Client: The target is a Tox-PL-2 domain-containing protein from Cyanophyceae, possibly a single domain of it: MSNNSQFPDEQIYQQIAQIIQKYKLLECAECAAAIKNWLKANQINGIHLKIKLVGRGLFIVSKRWDNGQTSITQNGTHYGIEARGKVFDNLSTFGLTREEWIVDFDCPSGKFIIEEIEKF

The starting binder is this nanobody: QWQLVESGGGLVQAGGSLRLSCTASGFDISRDNTGWYRQTAGNEREWVAFIGSDDDIYYADSVKGRFTISRDNAKNTVYLQMNSLKPEDTAVYYCAALAREDGILIPYWGQGTPVTVSS

Co-folded model of the target and the binder:
Amino acid sequence: MSNNSQFPDEQIYQQIAQIIQKYKLLECAECAAAIKNWLKANQINGIHLKIKLVGRGLFIVSKRWDNGQTSITQNGTHYGIEARGKVFDNLSTFGLTREEWIVDFDCPSGKFIIEEIEKF
Amino acid sequence: QWQLVESGGGLVQAGGSLRLSCTASGFDISRDNTGWYRQTAGNEREWVAFIGSDDDIYYADSVKGRFTISRDNAKNTVYLQMNSLKPEDTAVYYCAALAREDGILIPYWGQGTPVTVSS
Repeated sequence: MSNNSQFPDEQIYQQIAQIIQKYKLLECAECAAAIKNWLKANQINGIHLKIKLVGRGLFIVSKRWDNGQTSITQNGTHYGIEARGKVFDNLSTFGLTREEWIVDFDCPSGKFIIEEIEKF
Repeated sequence: QWQLVESGGGLVQAGGSLRLSCTASGFDISRDNTGWYRQTAGNEREWVAFIGSDDDIYYADSVKGRFTISRDNAKNTVYLQMNSLKPEDTAVYYCAALAREDGILIPYWGQGTPVTVSS
């Protein structure tokens, strides 16, 4: 289904990329909030996603950050914002489909819980 | 080189015991959270046990009461004592740790030690 025609998808992606550039590795929650606030202010629908470890996990890695050699979280959780078919987070300026986003992560158990914490 | 090395795996009869070791070299395991994980033949990985730098200890329900995690800081080693072993405990056992170095969170992964429990 076509989303809101007020903005072409590429313009939205470019604005999200500019937001992402302002945030550091351990600022995923702040980055997600900023993306969400901009989307809401422009009446663009999205989904606030949370990925977290099953059980007592130690770390999450992503190839998008330091080629997977650094943990992207201290507490076993990470956030992303899905809009216009792509999920965005603080780890790269480009978005991924939800399936690509999920499989980009790894952890010692190899298992994650995915939650949609808000549809907006 | 900085690494974690597991040892102590092997073949054991059901009802038997094994003690796994996870020894760190190049970093101090006492300042890290450490966990044991296992991967079965179906490529399914699961968390088994956790010991925190604050000595908090947690177990997966499937091993609670049978497995005990402990740490010997003088030997830079975390142990997993596995008692009353069952065939379903057959897996490659891994230890993993998360270290903080100069604001960077560095994961350490062991190579794994295989455990086979025969009936």

Consultant: Every structure and every effect on binding here is a computed prediction, not a measurement.

Client: Numbering each chain sequentially, the first step is N33K in the binder's CDR1, where N33 only grazes target L58. Is binding tightened or loosened?

Consultant: Loosened greatly, by the look of the prediction. The variant has no reliable placement on the target, so there are no new contacts to read. Lysine's length or charge may be unwelcome here. The starting design remains the reference, the best so far, on which each step builds.

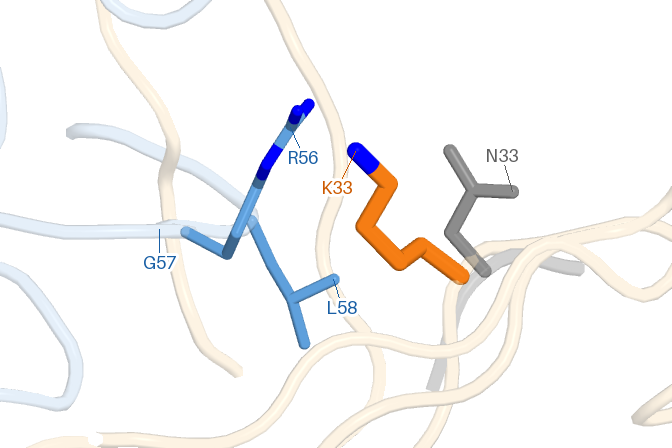
N33K overlaid on the reference pose near target R56, G57 and L58, with the old side chain gray, the new one orange and target residues blue. Dashes in these pictures mark polar contacts in a single prediction; the description keeps to bonds found in a majority of the models.

Client: In CDR3, A97 lightly touches target L58 and F59, and R100 brushes target Q74. After A97Y with R100T, does the nanobody bind more or less avidly?

Consultant: Far less avidly, the prediction suggests, and no convincing complex emerges. Tyrosine may be too large for alanine's place, but this pair cannot separate the two substitutions.

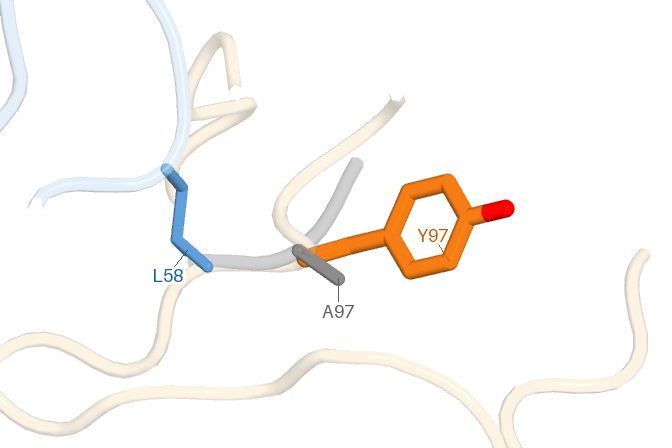
A97Y overlaid on the reference pose beside target L58.

Client: Back at N33, on the fringe of target L58, is N33W favourable or unfavourable for binding?

Consultant: Strongly unfavourable, as modelled. The binder again lacks a dependable pose. A nearby leucine might seem to invite a hydrophobic partner, but tryptophan apparently cannot replace whatever the small, neutral asparagine provides.

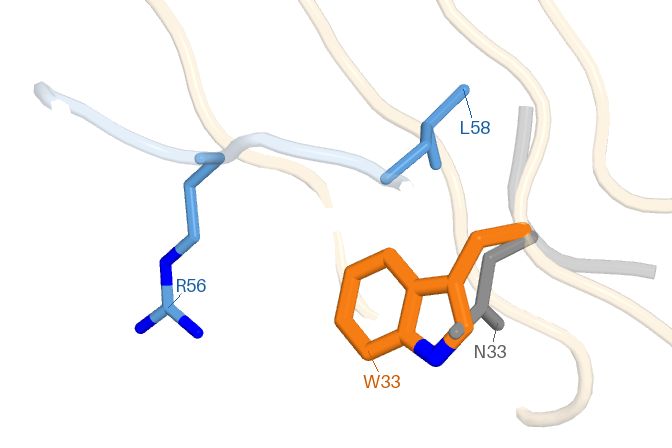
N33W overlaid on the reference pose near target R56 and L58.

Client: Does A97W alone, replacing the alanine that skims target L58 and F59, leave binding intact?

Consultant: No, it is predicted to impair binding severely, leaving the docking uncertain. With R100 unchanged, a bulky ring at 97 is enough to do the damage, probably by crowding the interface or the base of CDR3.

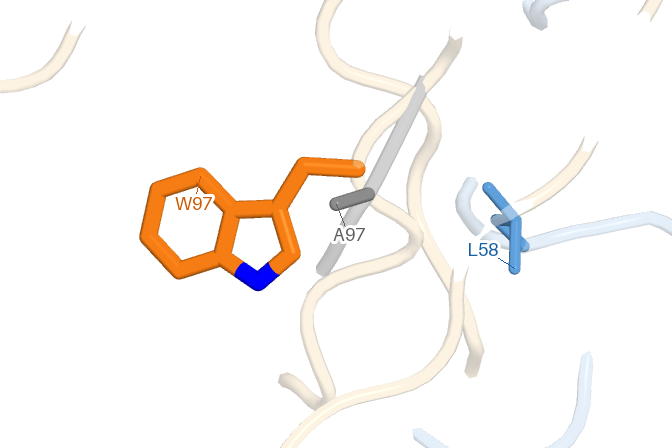
A97W overlaid on the reference pose beside target L58.

Client: The binder's Y58, in CDR2, rests against target R56. With Y58N, is binding tightened or loosened?

Consultant: Tightened, going by the prediction. N58 still lies against R56, and binder D56 gains a salt bridge to that arginine. Removing the large ring may let the arginine settle between the two polar side chains. Y58N is carried forward in the new reference.

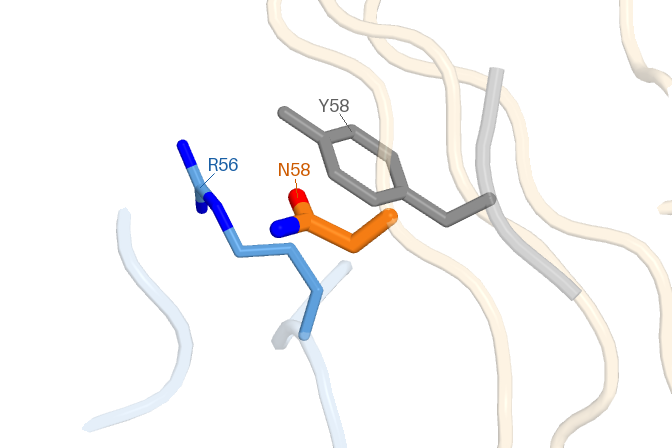
Y58N beside target R56.

Client: L105 in CDR3 contacts target L26 and Q74 and shares a backbone hydrogen bond with target S71. After L105N, is binding more or less avid?

Consultant: Apparently neither; predicted binding looks unchanged. N105 keeps the backbone bond but gives up the leucine's packing. Binder W47 also loses target G55, and binder I104 loses target T70. The main chain may therefore matter more here than the side chain. The reference keeps leucine.

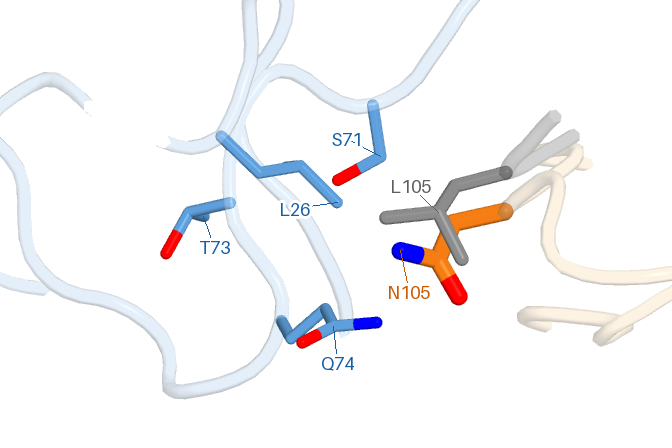
L105N among target L26, S71, T73 and Q74.

Client: Binder N58 leans on target R56. Would you call N58Q favourable or unfavourable?

Consultant: Neither; it looks neutral in the prediction. Glutamine also sits against R56, offering the same amide on a slightly longer arm, so exact reach seems unimportant. N58 stays.

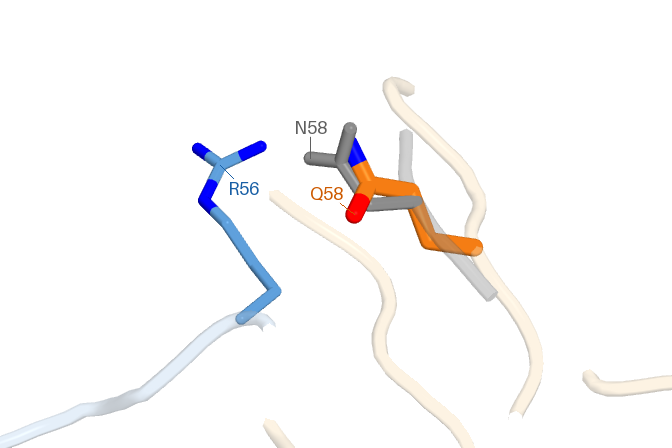
N58Q beside target R56.

Client: Now A97W comes with R100L. The alanine grazes target L58 and F59, the arginine target Q74. Does the pair leave binding intact?

Consultant: No, computed binding is much poorer, with no trustworthy arrangement of the complex. A97W already does this alone, so R100L evidently fails to rescue it. The effect of changing only R100 is unknown.

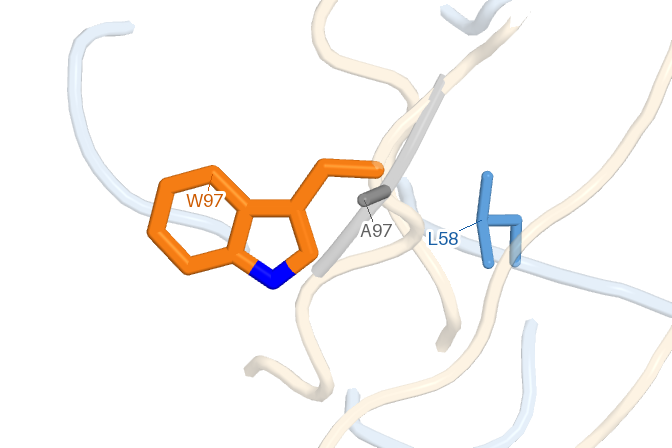
A97W from the paired variant, overlaid on the reference pose beside target L58.

Client: Neither D55 in CDR2 nor E101 in CDR3 has a steady contact with the target. With D55G and E101R, is binding tightened or loosened?

Consultant: Tightened, by the look of the model, though neither new residue holds a contact either. In the framework, Y37 gains a hydrogen bond to the backbone of target L58, E44 meets target S109, and W47 meets target G57. Binder Y37 and R45 let go of S109, and D56 loses its salt bridge to target R56.

Altered loop flexibility or a less negative charge could be responsible, but neither substitution can take the credit alone. Both join the reference.

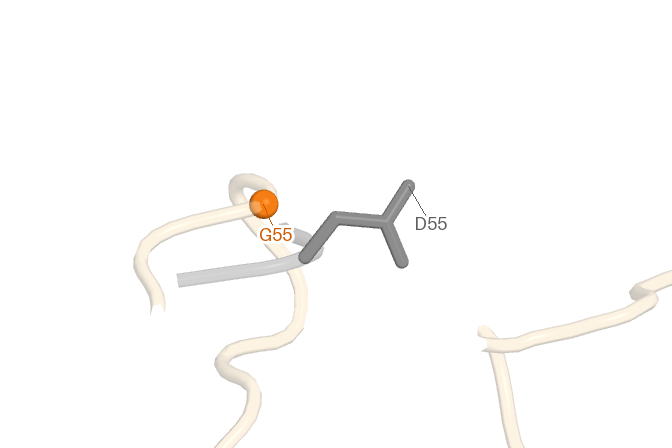
D55G, with no target residue near enough to draw.

Client: D28 in CDR1 also lacks a regular partner on the target. After D28T, does the nanobody bind more or less avidly?

Consultant: Less avidly, it seems from the prediction. T28 has no steady partner either. Salt bridges form from binder E44 to target K111 and from binder D56 to target R56, and binder P107 meets target T70. Meanwhile binder E44, R45 and W47 lose their packing against target S109, P108 and G57, respectively. This mixed exchange does not clearly explain the decline. D28 is retained.

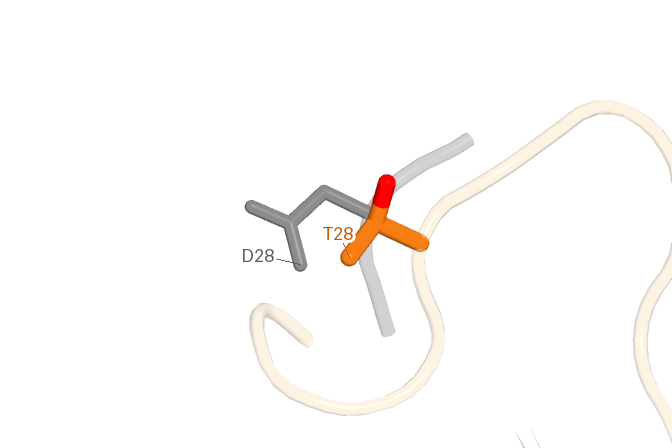
D28T, with no target residue near enough to draw.

Client: D32, in the same loop, likewise makes no lasting target contact. Is D32A favourable or unfavourable?

Consultant: Favourable, as predicted binding goes, and it enters the reference. A32 does not engage the target itself. Binder Y37 and R45 return to target S109, and D56 regains its bridge to target R56. Y37 loses both its hydrogen bond and its packing with target L58, and binder E44 leaves S109. The benefit is presumably indirect, perhaps through the shape or charge of CDR1.

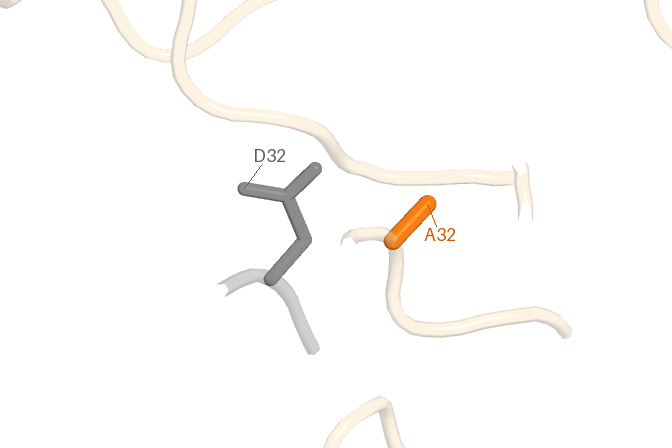
D32A, with no target residue near enough to draw.

Client: In this reference, binder N58 both touches target R56 and hydrogen-bonds to it. Does N58D leave binding intact?

Consultant: Yes, predicted binding is essentially untouched. D58 stays against the arginine but loses the hydrogen bond and forms no salt bridge. Since binder D56 already pairs with R56, another acid may add little. The reference keeps N58.

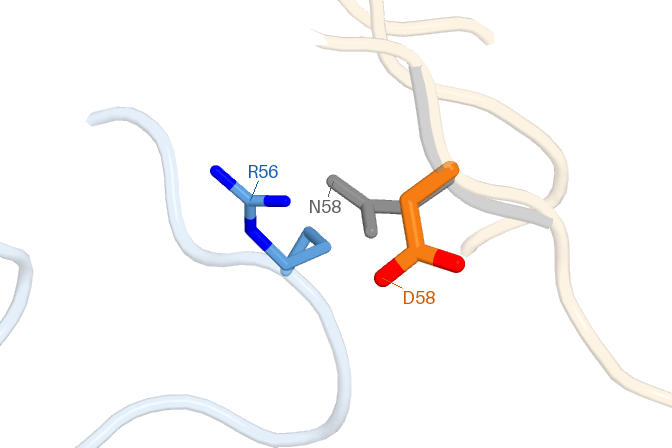
N58D beside target R56.

Client: A96, at the start of CDR3, nestles against target F59 and P108. With A96Y, is binding tightened or loosened?

Consultant: Loosened sharply, according to the prediction, and the binder finds no credible seat. Alanine's methyl group already reaches those two rings, so there is probably no room for tyrosine.

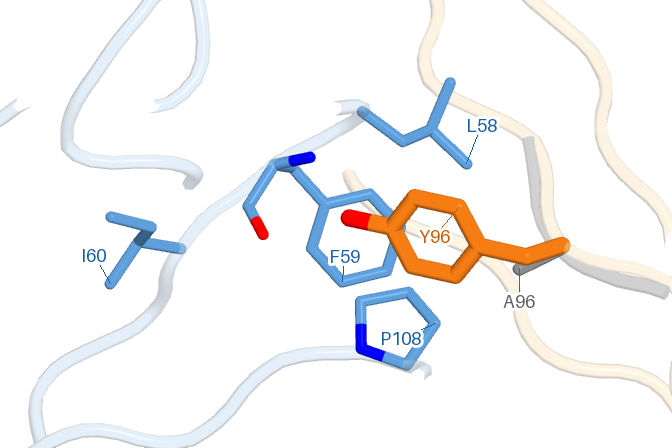
A96Y overlaid on the reference pose near target L58, F59, I60 and P108.

Client: P107 in CDR3 fits against target F59, V61, Q69 and T70. After P107L, is binding more or less avid?

Consultant: Much less avid, the model suggests, with no well-defined complex. Leucine is hydrophobic too, so that property alone seems insufficient. Proline's compact ring may both fit this patch and hold the loop in shape.

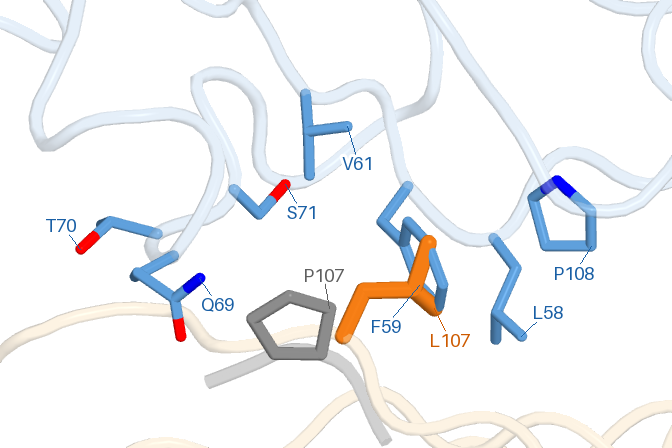
P107L overlaid on the reference pose, with target residues including F59, V61, Q69 and T70.

Client: Binder N33 has only a glancing contact with target L58, as R100 does with target Q74. Is N33D with R100K favourable or unfavourable?

Consultant: Very unfavourable, by the computation. D33 lies against target T70 and S71 and hydrogen-bonds to the S71 backbone. K100 just brushes target Q69, and binder I104 loses T70. The changed partners suggest a shifted fit, possibly with a cost for partly burying the acid. Either substitution could contribute, however conservative each looks, and neither is kept.

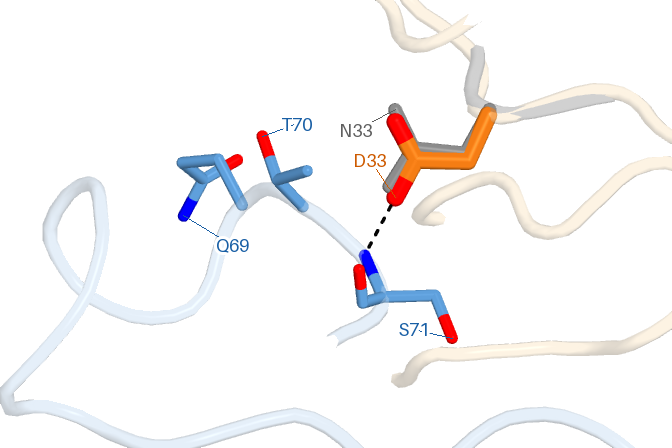
N33D near target Q69, T70 and S71, with the reference binder overlaid on the new pose.

Client: L98 in CDR3 presses against target L58 and F59. Does L98Y leave binding intact?

Consultant: No, it is expected to weaken binding greatly, and the variant cannot be placed with confidence. Leucine seems well matched to this hydrophobic pair, whereas tyrosine is longer, flatter and polar at its tip.

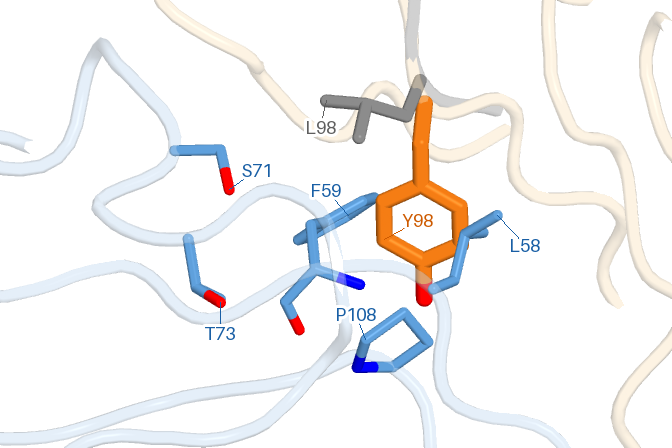
L98Y overlaid on the reference pose near target L58, F59, S71, T73 and P108.

Client: G35 in CDR1 scarcely reaches target L58, while binder D56 forms the salt bridge with target R56. With G35L and D56E, is binding tightened or loosened?

Consultant: Loosened, judging by the prediction. L35 contacts target L58, F59 and Q74, but the binder sits differently and E56 has no steady partner. The added bulk may displace the binder, or the longer acid may suit the arginine poorly; the pair leaves this open. The reference stands.

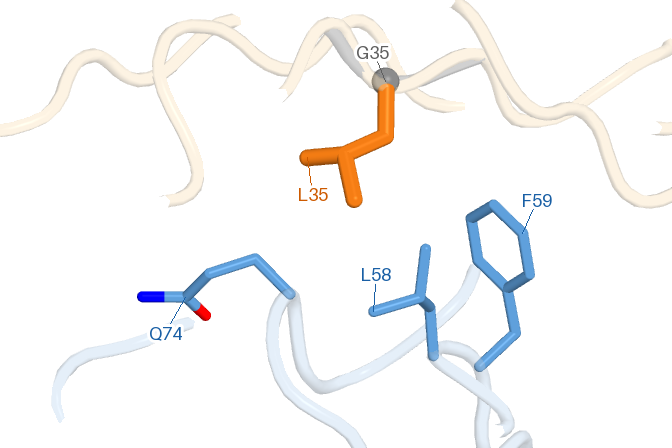
G35L near target L58, F59 and Q74, with the reference binder overlaid on the new pose.

Client: Which design ranks best overall?

Consultant: The one carrying D32A, D55G, Y58N and E101R: QWQLVESGGGLVQAGGSLRLSCTASGFDISRANTGWYRQTAGNEREWVAFIGSDGDINYADSVKGRFTISRDNAKNTVYLQMNSLKPEDTAVYYCAALARRDGILIPYWGQGTPVTVSS

Its predicted binding is far better than the starting design's, although confidence in the modelled interface is only moderate.

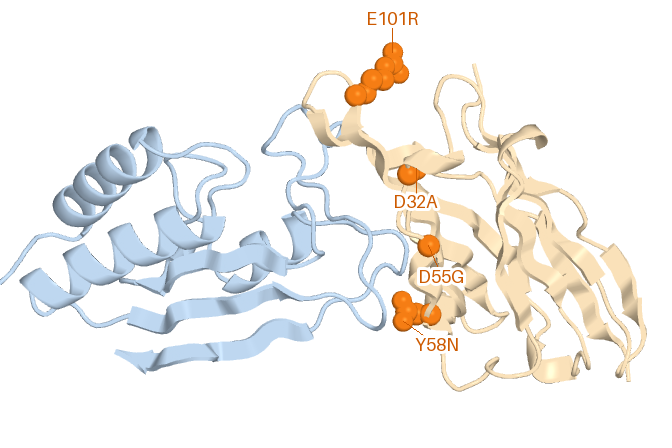
The whole final complex, with the target pale blue, the binder pale orange and the side chains that differ from the start as orange spheres.

Client: So what does this target want from a binder?

Consultant: The predictions favour a close hydrophobic fit around target L58, F59 and P108, all in loops. The binder supplies a small A96, an aliphatic L98 and a compact P107, with aromatic Y37, F50 and W109 around them. Binder R45 hydrogen-bonds to the backbone of target P108, and I104 rests on target T70. Position 105 pairs with target S71 through its backbone and accepts leucine or asparagine.

Target R56 is the other focus, met by binder W47, F50, D56 and N58. At 58, asparagine is favoured over tyrosine, and glutamine or aspartate does about as well as asparagine.

The predictions argue against large aromatics at binder 96, 97 and 98, and against leucine at 107. They also favour keeping N33 and, less certainly, G35, D56 and R100, which change only in pairs. Away from the interface, D32A and the D55G and E101R pair help, but D28T hurts, so removing acids is no general rule. Nor does an added salt bridge guarantee better predicted binding; preserving the snug central fit appears to matter more.